Engineer: The target is the DUF2511 domain-containing protein from Cellulomonas sp. PSBB021: MFAAVAVLALTSCASESAPTDSISTNGKDLVAAKILEVWPLTVEEGLLECWPDQSVTFTVDDRIYAVNGRARGQLDEHADWADITDIALPGEGVNGSTLDLLDFVSYATNFC

The starting nanobody, numbered sequentially, is: EVQLVESGGGLVQAGGSLRLSCVASGIILELHEIAWYRQPPGNERDWVATIVRDAIEYADSVKGRFTVSRDNAKNTLYLQMNSLEPEDTATYYCWDYTAKIWGQGTLVTVSS

Computed backbone of the complex, before any changes:
């Protein structure tokens, strides 16, 4: 217990921020369970994580993608985060939108 | 041509209410990931709220006071702002994550 050194303990990056929940997320499983109709990402699976501020991220090979509005709203503050659209499959949406991604983002928005 | 046009800003007393509108053209708003952002004078823009399908998220600073709604027939997103405080003073913008388009903004000034 570092009550007297709580200030120094706050300098540890790993100690200052950690997800509050995480789930290994596989696109085939979500489609088979009819949670999603189509898997909208270029990658097959990753780690969906909820953070203390209720941000939701999707991590693939140590790359962190902001998924929900709260996470995407703070991309300026997280140089190591990218937008989930960077790994979205092309969709048939208006003006090139990725309509299949909407279901995944909606799912992630409700995860926290 | 894709456009987002905000309106409804103005001067309001602290504790008051204001409703902003974001009218979209060139897209079907219901099929896009849309957010409200605000930029206080002399400061960086802050995320306010996001709507994706029927999932809505709010920044902690506005939760319980602000409400997002969408009228699909009018292709319009609304931001109902209640219990306004001077720190809510900002230019409010719509942002379309999919089309990568900002609206022009509408100024809200909250005075005591």
């Amino acid at each position: 217990m570092f009550a007297a050194v709580a200030v120094l303990a706050l300098t540890s990056c790993a100690s200052e921020s950690a997800p509050t929940d995480s789930i290994s997320t596989n696109g085939k499983d979500l489609v088979a369970a009819k949670i999603l109709e189509v898997w909208p990402l270029t990658v097959e699976e990753g780690l969906l994580e909820c953070w203390p501020d209720q941000s939701v991220t999707f991590t693939v090979d140590d790359r962190i993608y902001a998924v929900n509005g709260r996470a995407r709203g703070q991309l300026d503050e997280h140089a190591d985060w990218a937008d989930i659209t960077d790994i979205a499959l092309p969709g048939e949406g208006v003006n090139g939108s990725t309509l299949d991604l909407l279901d995944f983002v909606s799912y992630a928005t409700n995860f926290c | 041509e894709v456009q987002l046009v905000e309106s409804g800003g103005g001067l309001v007393q602290a504790g008051g209410s204001l409703r902003l509108s974001c009218v979209a053209s060139g897209i079907i708003l219901e099929l896009h990931e849309i957010a409200w952002y605000r930029q206080p004078p002399g400061n960086e823009r802050d995320w306010v709220a996001t709507i994706v399908r029927d999932a809505i998220e709010y920044a902690d600073s506005v939760k319980g006071r602000f409400t997002v709604s969408r009228d699909n027939a009018k292709n319009t997103l609304y931001l109902q702002m209640n219990s306004l405080e001077p720190e809510d003073t900002a230019t409010y913008y719509c942002w379309d994550y999919t089309a990568k388009i900002w609206g022009q903004g509408t100024l809200v000034t909250v005075s005591s």

Analyst: All structures and binding effects here are computed, not measured.

Engineer: Does the I27M variant, altered in CDR1, hold the target more tightly?

Analyst: Seemingly not; its predicted grip stays similar. I27 only grazes target N95 and methionine finds no steady partner, so little appears to be at stake. The starting design remains the baseline.

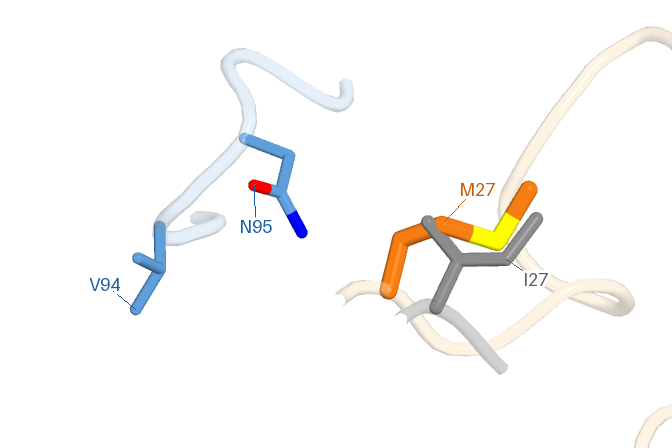
I27M near target V94 and N95, with the old side chain gray, the new one orange and target residues blue. Only one of the repeated predictions is pictured each time, with dashes for its possible hydrogen bonds; some don't hold up in repeat predictions, and the text doesn't count them.

Engineer: Is E57Y+Y97V, in CDR2 and CDR3, tolerated without loss of affinity?

Analyst: Yes, and predicted affinity even improves, making this the baseline. Like the glutamate, Y57 hydrogen-bonds to target N68 and lies against N68 and T109. It also reaches target Q54 and R70, and its backbone partner changes from G69 to R70. The smaller V97 rests on target G69, whereas Y97 met R72.

The pose shifts, and binder E33 trades its salt bridge with target R72 for a hydrogen bond to the G69 backbone. The broader packing of Y57 may help, but this pair cannot assign credit to either mutation.

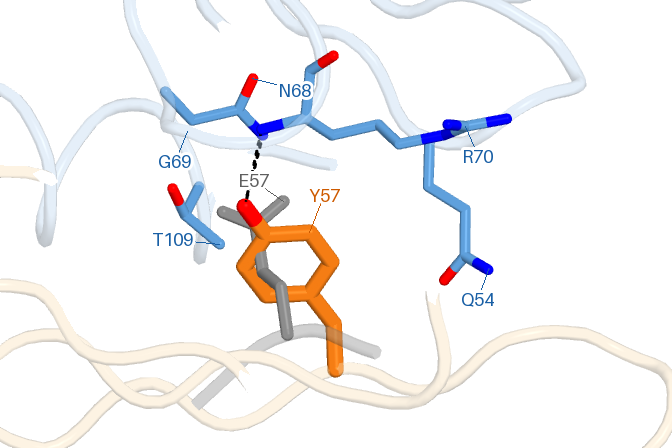
E57Y with target Q54, N68, G69, R70 and T109.

Engineer: Does Y58L, in CDR2, reduce the binder's affinity?

Analyst: Yes, predicted affinity falls sharply, so Y58 stays. Its backbone hydrogen-bonds to target Q54, while the leucine variant cannot be placed reliably. Leucine has the same backbone atoms, so that contact doesn't explain the loss.

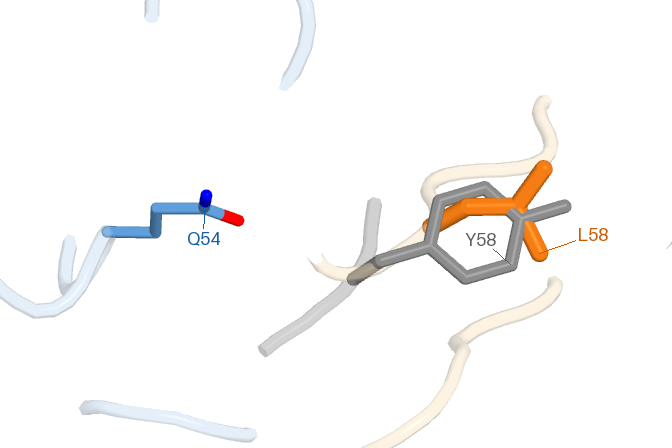
Y58L beside target Q54.

Engineer: Which direction does binding move with T98H, in CDR3?

Analyst: Steeply downward in the prediction, and the baseline stands. T98 makes a backbone hydrogen bond to target N95; with histidine, no convincing complex emerges. The bulkier ring may not fit there.

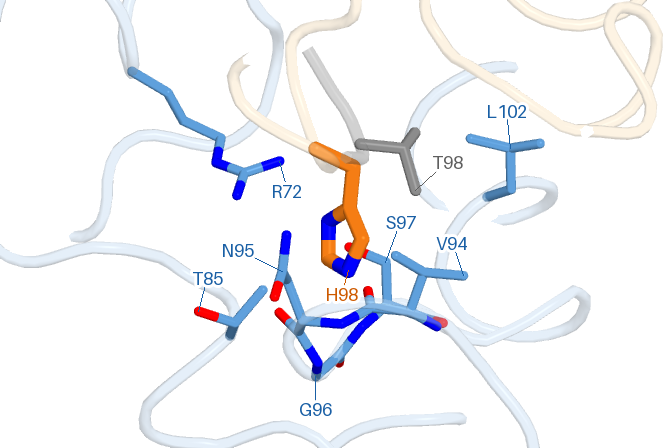
T98H laid onto the earlier pose, near target R72, N95 and S97.

Engineer: Does L31N, in CDR1, tighten the binder's hold?

Analyst: Seemingly yes, by a large predicted margin, and it joins the baseline. Both side chains lie against target L99, and elsewhere binder Y57 stops touching target Q54. A polar amide may suit this loop better than leucine, but the contacts don't account for the gain.

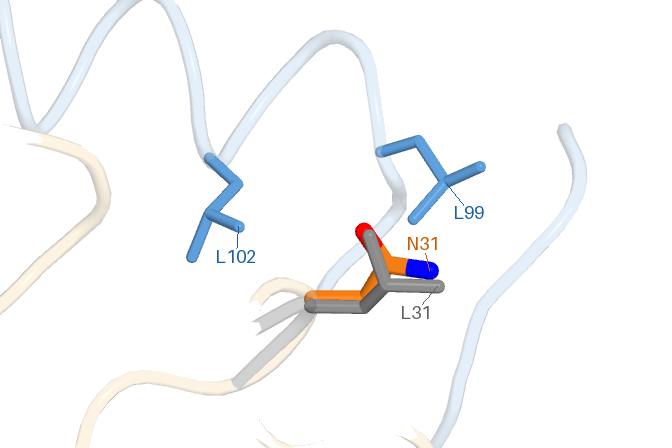
L31N beside target L99 and L102.

Engineer: Can the binder take V52F+T98S, in CDR2 and CDR3, without losing affinity?

Analyst: No, much of the predicted affinity is lost, and neither is kept. V52 nestles against target L102 and V105, with a backbone hydrogen bond to S106, while T98 meets target N95 and S97. The variant has no dependable pose. Phenylalanine could crowd the target helix, and serine lacks threonine's methyl group; either might be responsible.

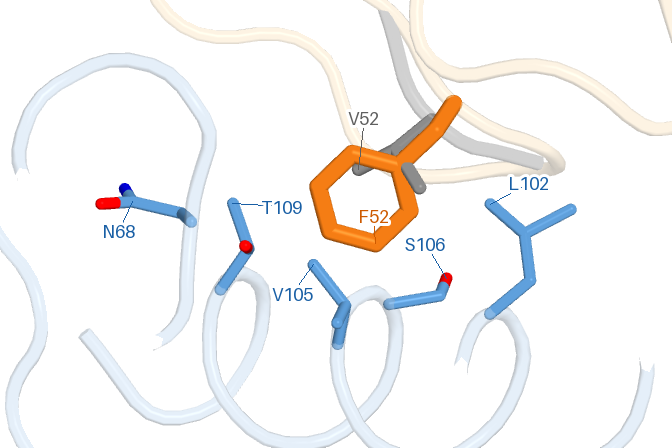
V52F laid onto the earlier pose, near target L102, V105 and S106.

Engineer: Does A99P, in CDR3, lower affinity?

Analyst: No, it raises the predicted affinity and is carried forward. A99 just brushes target V94 and N95, and proline has no lasting contact. Its neighbors change, however: binder W95 now rests on target G73, and binder T98 swaps its backbone bond to N95 for a hydrogen bond to target R72. Proline restricts the backbone, so it may act by shaping the loop.

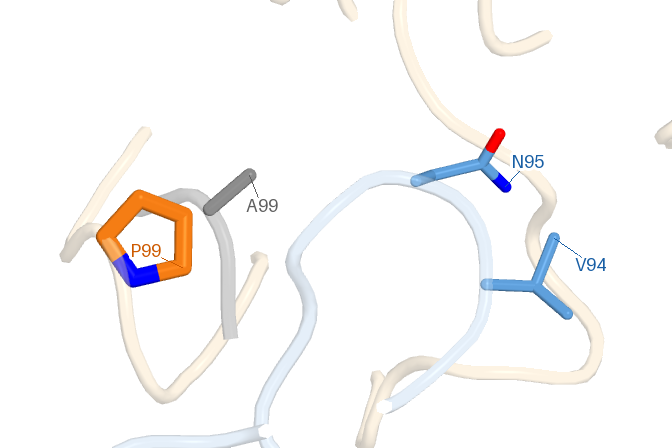
A99P near target V94 and N95.

Engineer: Which way does binding go with the reversion Y57E?

Analyst: Far downward, as modelled, so Y57 stays. The tyrosine hydrogen-bonds to target N68 and the backbones of G69 and R70, while packing against N68, R70 and T109. Glutamate keeps only T109 and adds a hydrogen bond to target Q54. Binder E33 regains its salt bridge with target R72, which apparently cannot compensate.

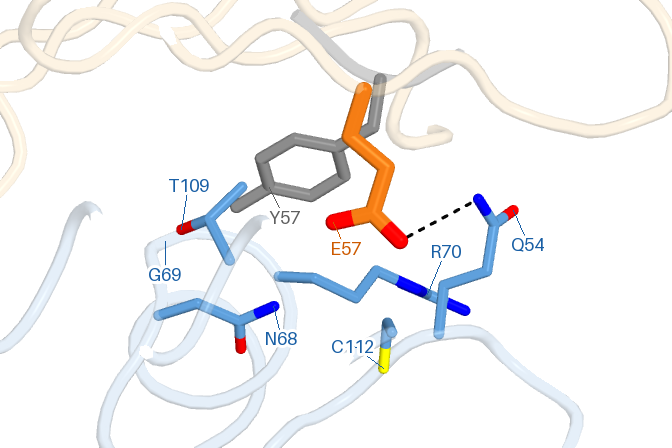
Y57E with target Q54, N68, G69, R70 and T109.

Engineer: Does A55V+Y57E, both in CDR2, grip more tightly?

Analyst: Seemingly not; its predicted grip loosens, and the baseline is unchanged. A55 touches target T109, and valine extends to S106 as well. E57 here keeps the bonds to target N68 and G69 but loses R70. The drop is milder than with Y57E alone, suggesting that valine helps when glutamate occupies position 57.

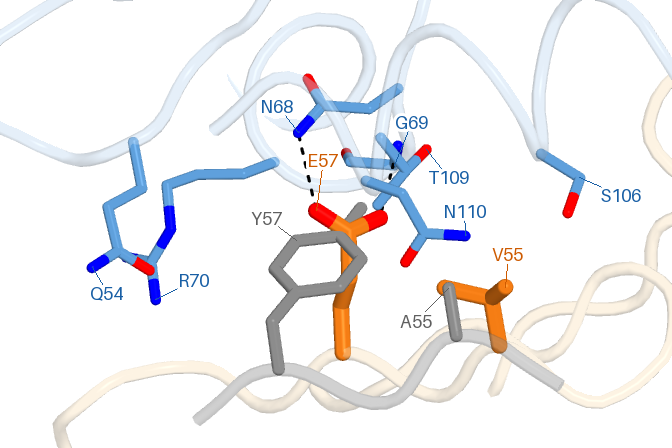
A55V+Y57E with target N68, G69, R70, S106 and T109.

Engineer: Is the CDR2 pair Y57F+Y58R tolerated?

Analyst: No, predicted affinity is lost, so both tyrosines remain. F57 still packs against target N68, R70 and T109 and adds Q54, but without the hydroxyl it makes none of tyrosine's hydrogen bonds. R58 preserves the backbone bond to target Q54. The missing hydroxyl is a plausible cause, though the arginine could contribute.

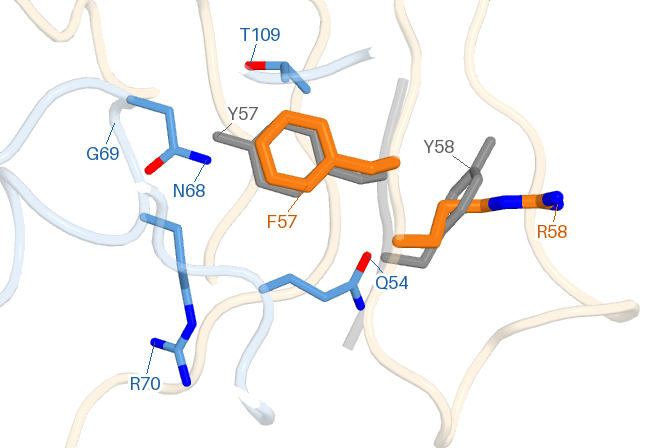
Y57F+Y58R with target Q54, N68, G69, R70 and T109.

Engineer: Does going back to leucine with N31L reduce affinity?

Analyst: Yes, the computed reduction is large, and N31 is retained. Asparagine sits against target L99, whereas leucine now only skims L99 and L102, and binder V52 loses its packing against target S106. Asparagine is thus preferred in two backgrounds, though the chemical reason remains unclear.

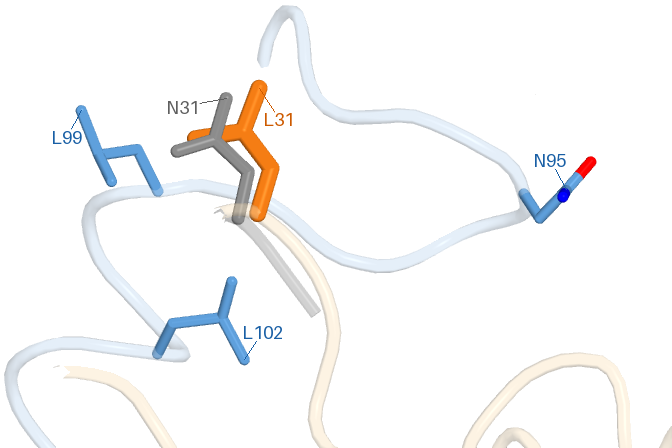
N31L near target N95, L99 and L102.

Engineer: Where does T98V, in CDR3, take binding?

Analyst: Sharply downward in the prediction, so threonine stays. Valine has nearly the same shape, with a methyl replacing the hydroxyl. The hydrogen bond to target R72 disappears, leaving glancing contact with R72 and S97. This suggests that the hydroxyl matters in this baseline.

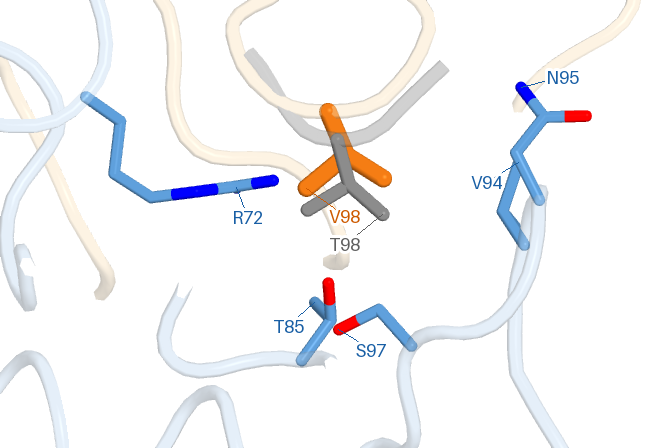
T98V near target R72, N95 and S97.

Engineer: Does the E33T variant, altered in CDR1, hold on more firmly?

Analyst: Seemingly not; its predicted hold weakens greatly, and E33 stays. Glutamate lies against target N68 and hydrogen-bonds to the G69 backbone. With threonine, the binder's placement becomes uncertain. The shorter, neutral side chain probably cannot reproduce that bond.

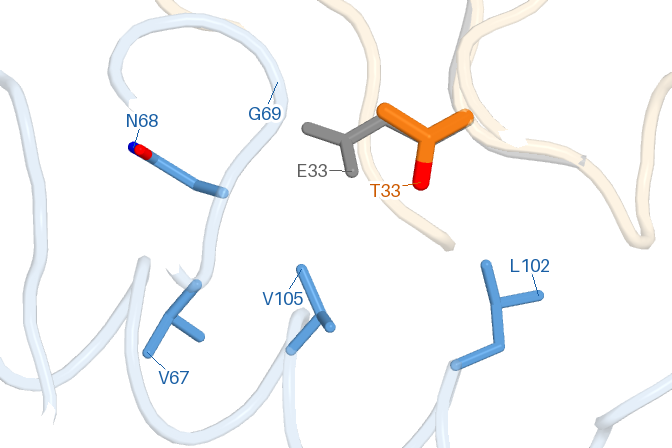
E33T laid onto the earlier pose, near target V67, N68 and G69.

Engineer: Does affinity survive E33R+Y58G, in CDR1 and CDR2?

Analyst: No, the expected loss is severe, and the baseline stands. Where E33 bonded to target G69 and Y58 to target Q54, no trustworthy arrangement remains. Arginine reverses the charge and replaces a hydrogen-bond acceptor with a donor, while glycine removes a ring and loosens the backbone. Their effects cannot be separated here.

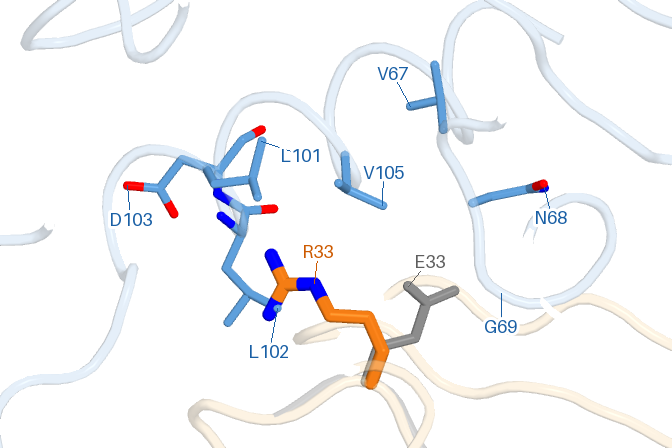
E33R laid onto the earlier pose, near target N68, G69 and L102.

Engineer: Does N31P+E33M, both in CDR1, cost affinity?

Analyst: Yes, a great deal by prediction, so neither is adopted. The binder takes a different pose. P31 loses the contact with target L99, and M33 lies against target D29, L30, A33 and I35 instead of N68 and G69. Proline may distort the loop and methionine lacks the carboxylate, so either could undo the earlier arrangement.

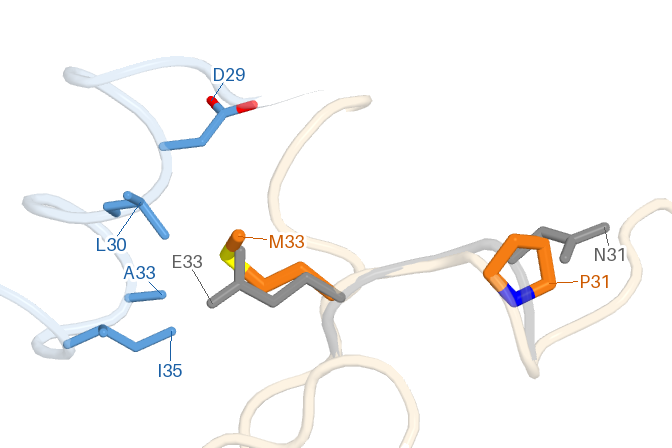
N31P+E33M with the old binder laid onto the new pose, near target D29, L30, A33 and I35.

Engineer: Which direction does binding move with E33W?

Analyst: Strongly downward, as computed, and glutamate is kept. Its contacts with target N68 and G69 give way to a complex too uncertain to interpret. Since smaller and larger replacements both fare badly, the site probably needs glutamate's combination of reach and hydrogen-bond acceptance.

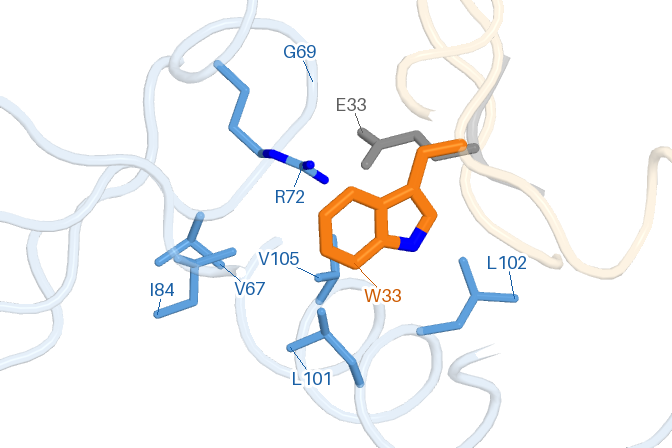
E33W laid onto the earlier pose, near target V67, G69, R72 and L102.

Engineer: Which design comes out best overall?

Analyst: The one carrying L31N+E57Y+Y97V+A99P, which has a confidently modelled interface and is predicted to bind far better than the start: EVQLVESGGGLVQAGGSLRLSCVASGIILENHEIAWYRQPPGNERDWVATIVRDAIYYADSVKGRFTVSRDNAKNTLYLQMNSLEPEDTATYYCWDVTPKIWGQGTLVTVSS

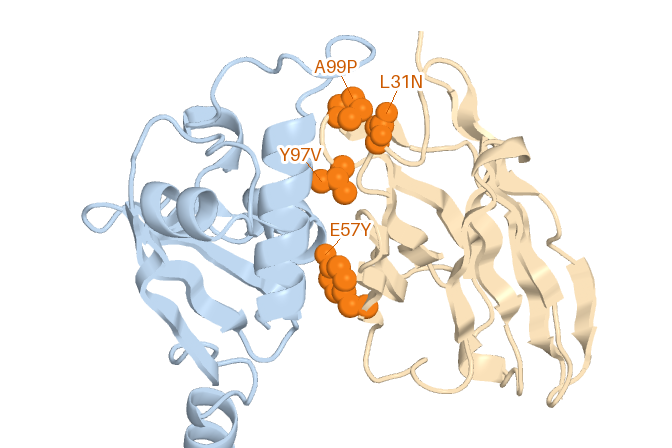
The final complex, with the target pale blue, the binder pale orange and side chains that differ from the start as orange spheres.

Engineer: What does this target want from a binder?

Analyst: The predictions favor hydrogen bonds to target N68, G69 and R70, where a loop enters a helix. The binder supplies them through glutamate at 33 and tyrosine at 57, whose ring adds packing. Along the target helix from L102 to T109, the favored design keeps compact V52 and A55, with binder R53 forming a salt bridge to target D103, though R53 is never varied.

They also favor asparagine at binder position 31 against target L99, threonine at 98 bonding to target R72, proline at 99, perhaps for loop shape, and tyrosine at 58. Binder V97 packs against target G69 and R72, but its own contribution is unresolved.

The predictions argue against replacing binder E33 or Y57, putting leucine at 31 or 58, or using histidine or valine at 98. Bulk at 52 is also suspect, although that evidence comes only from a paired mutation.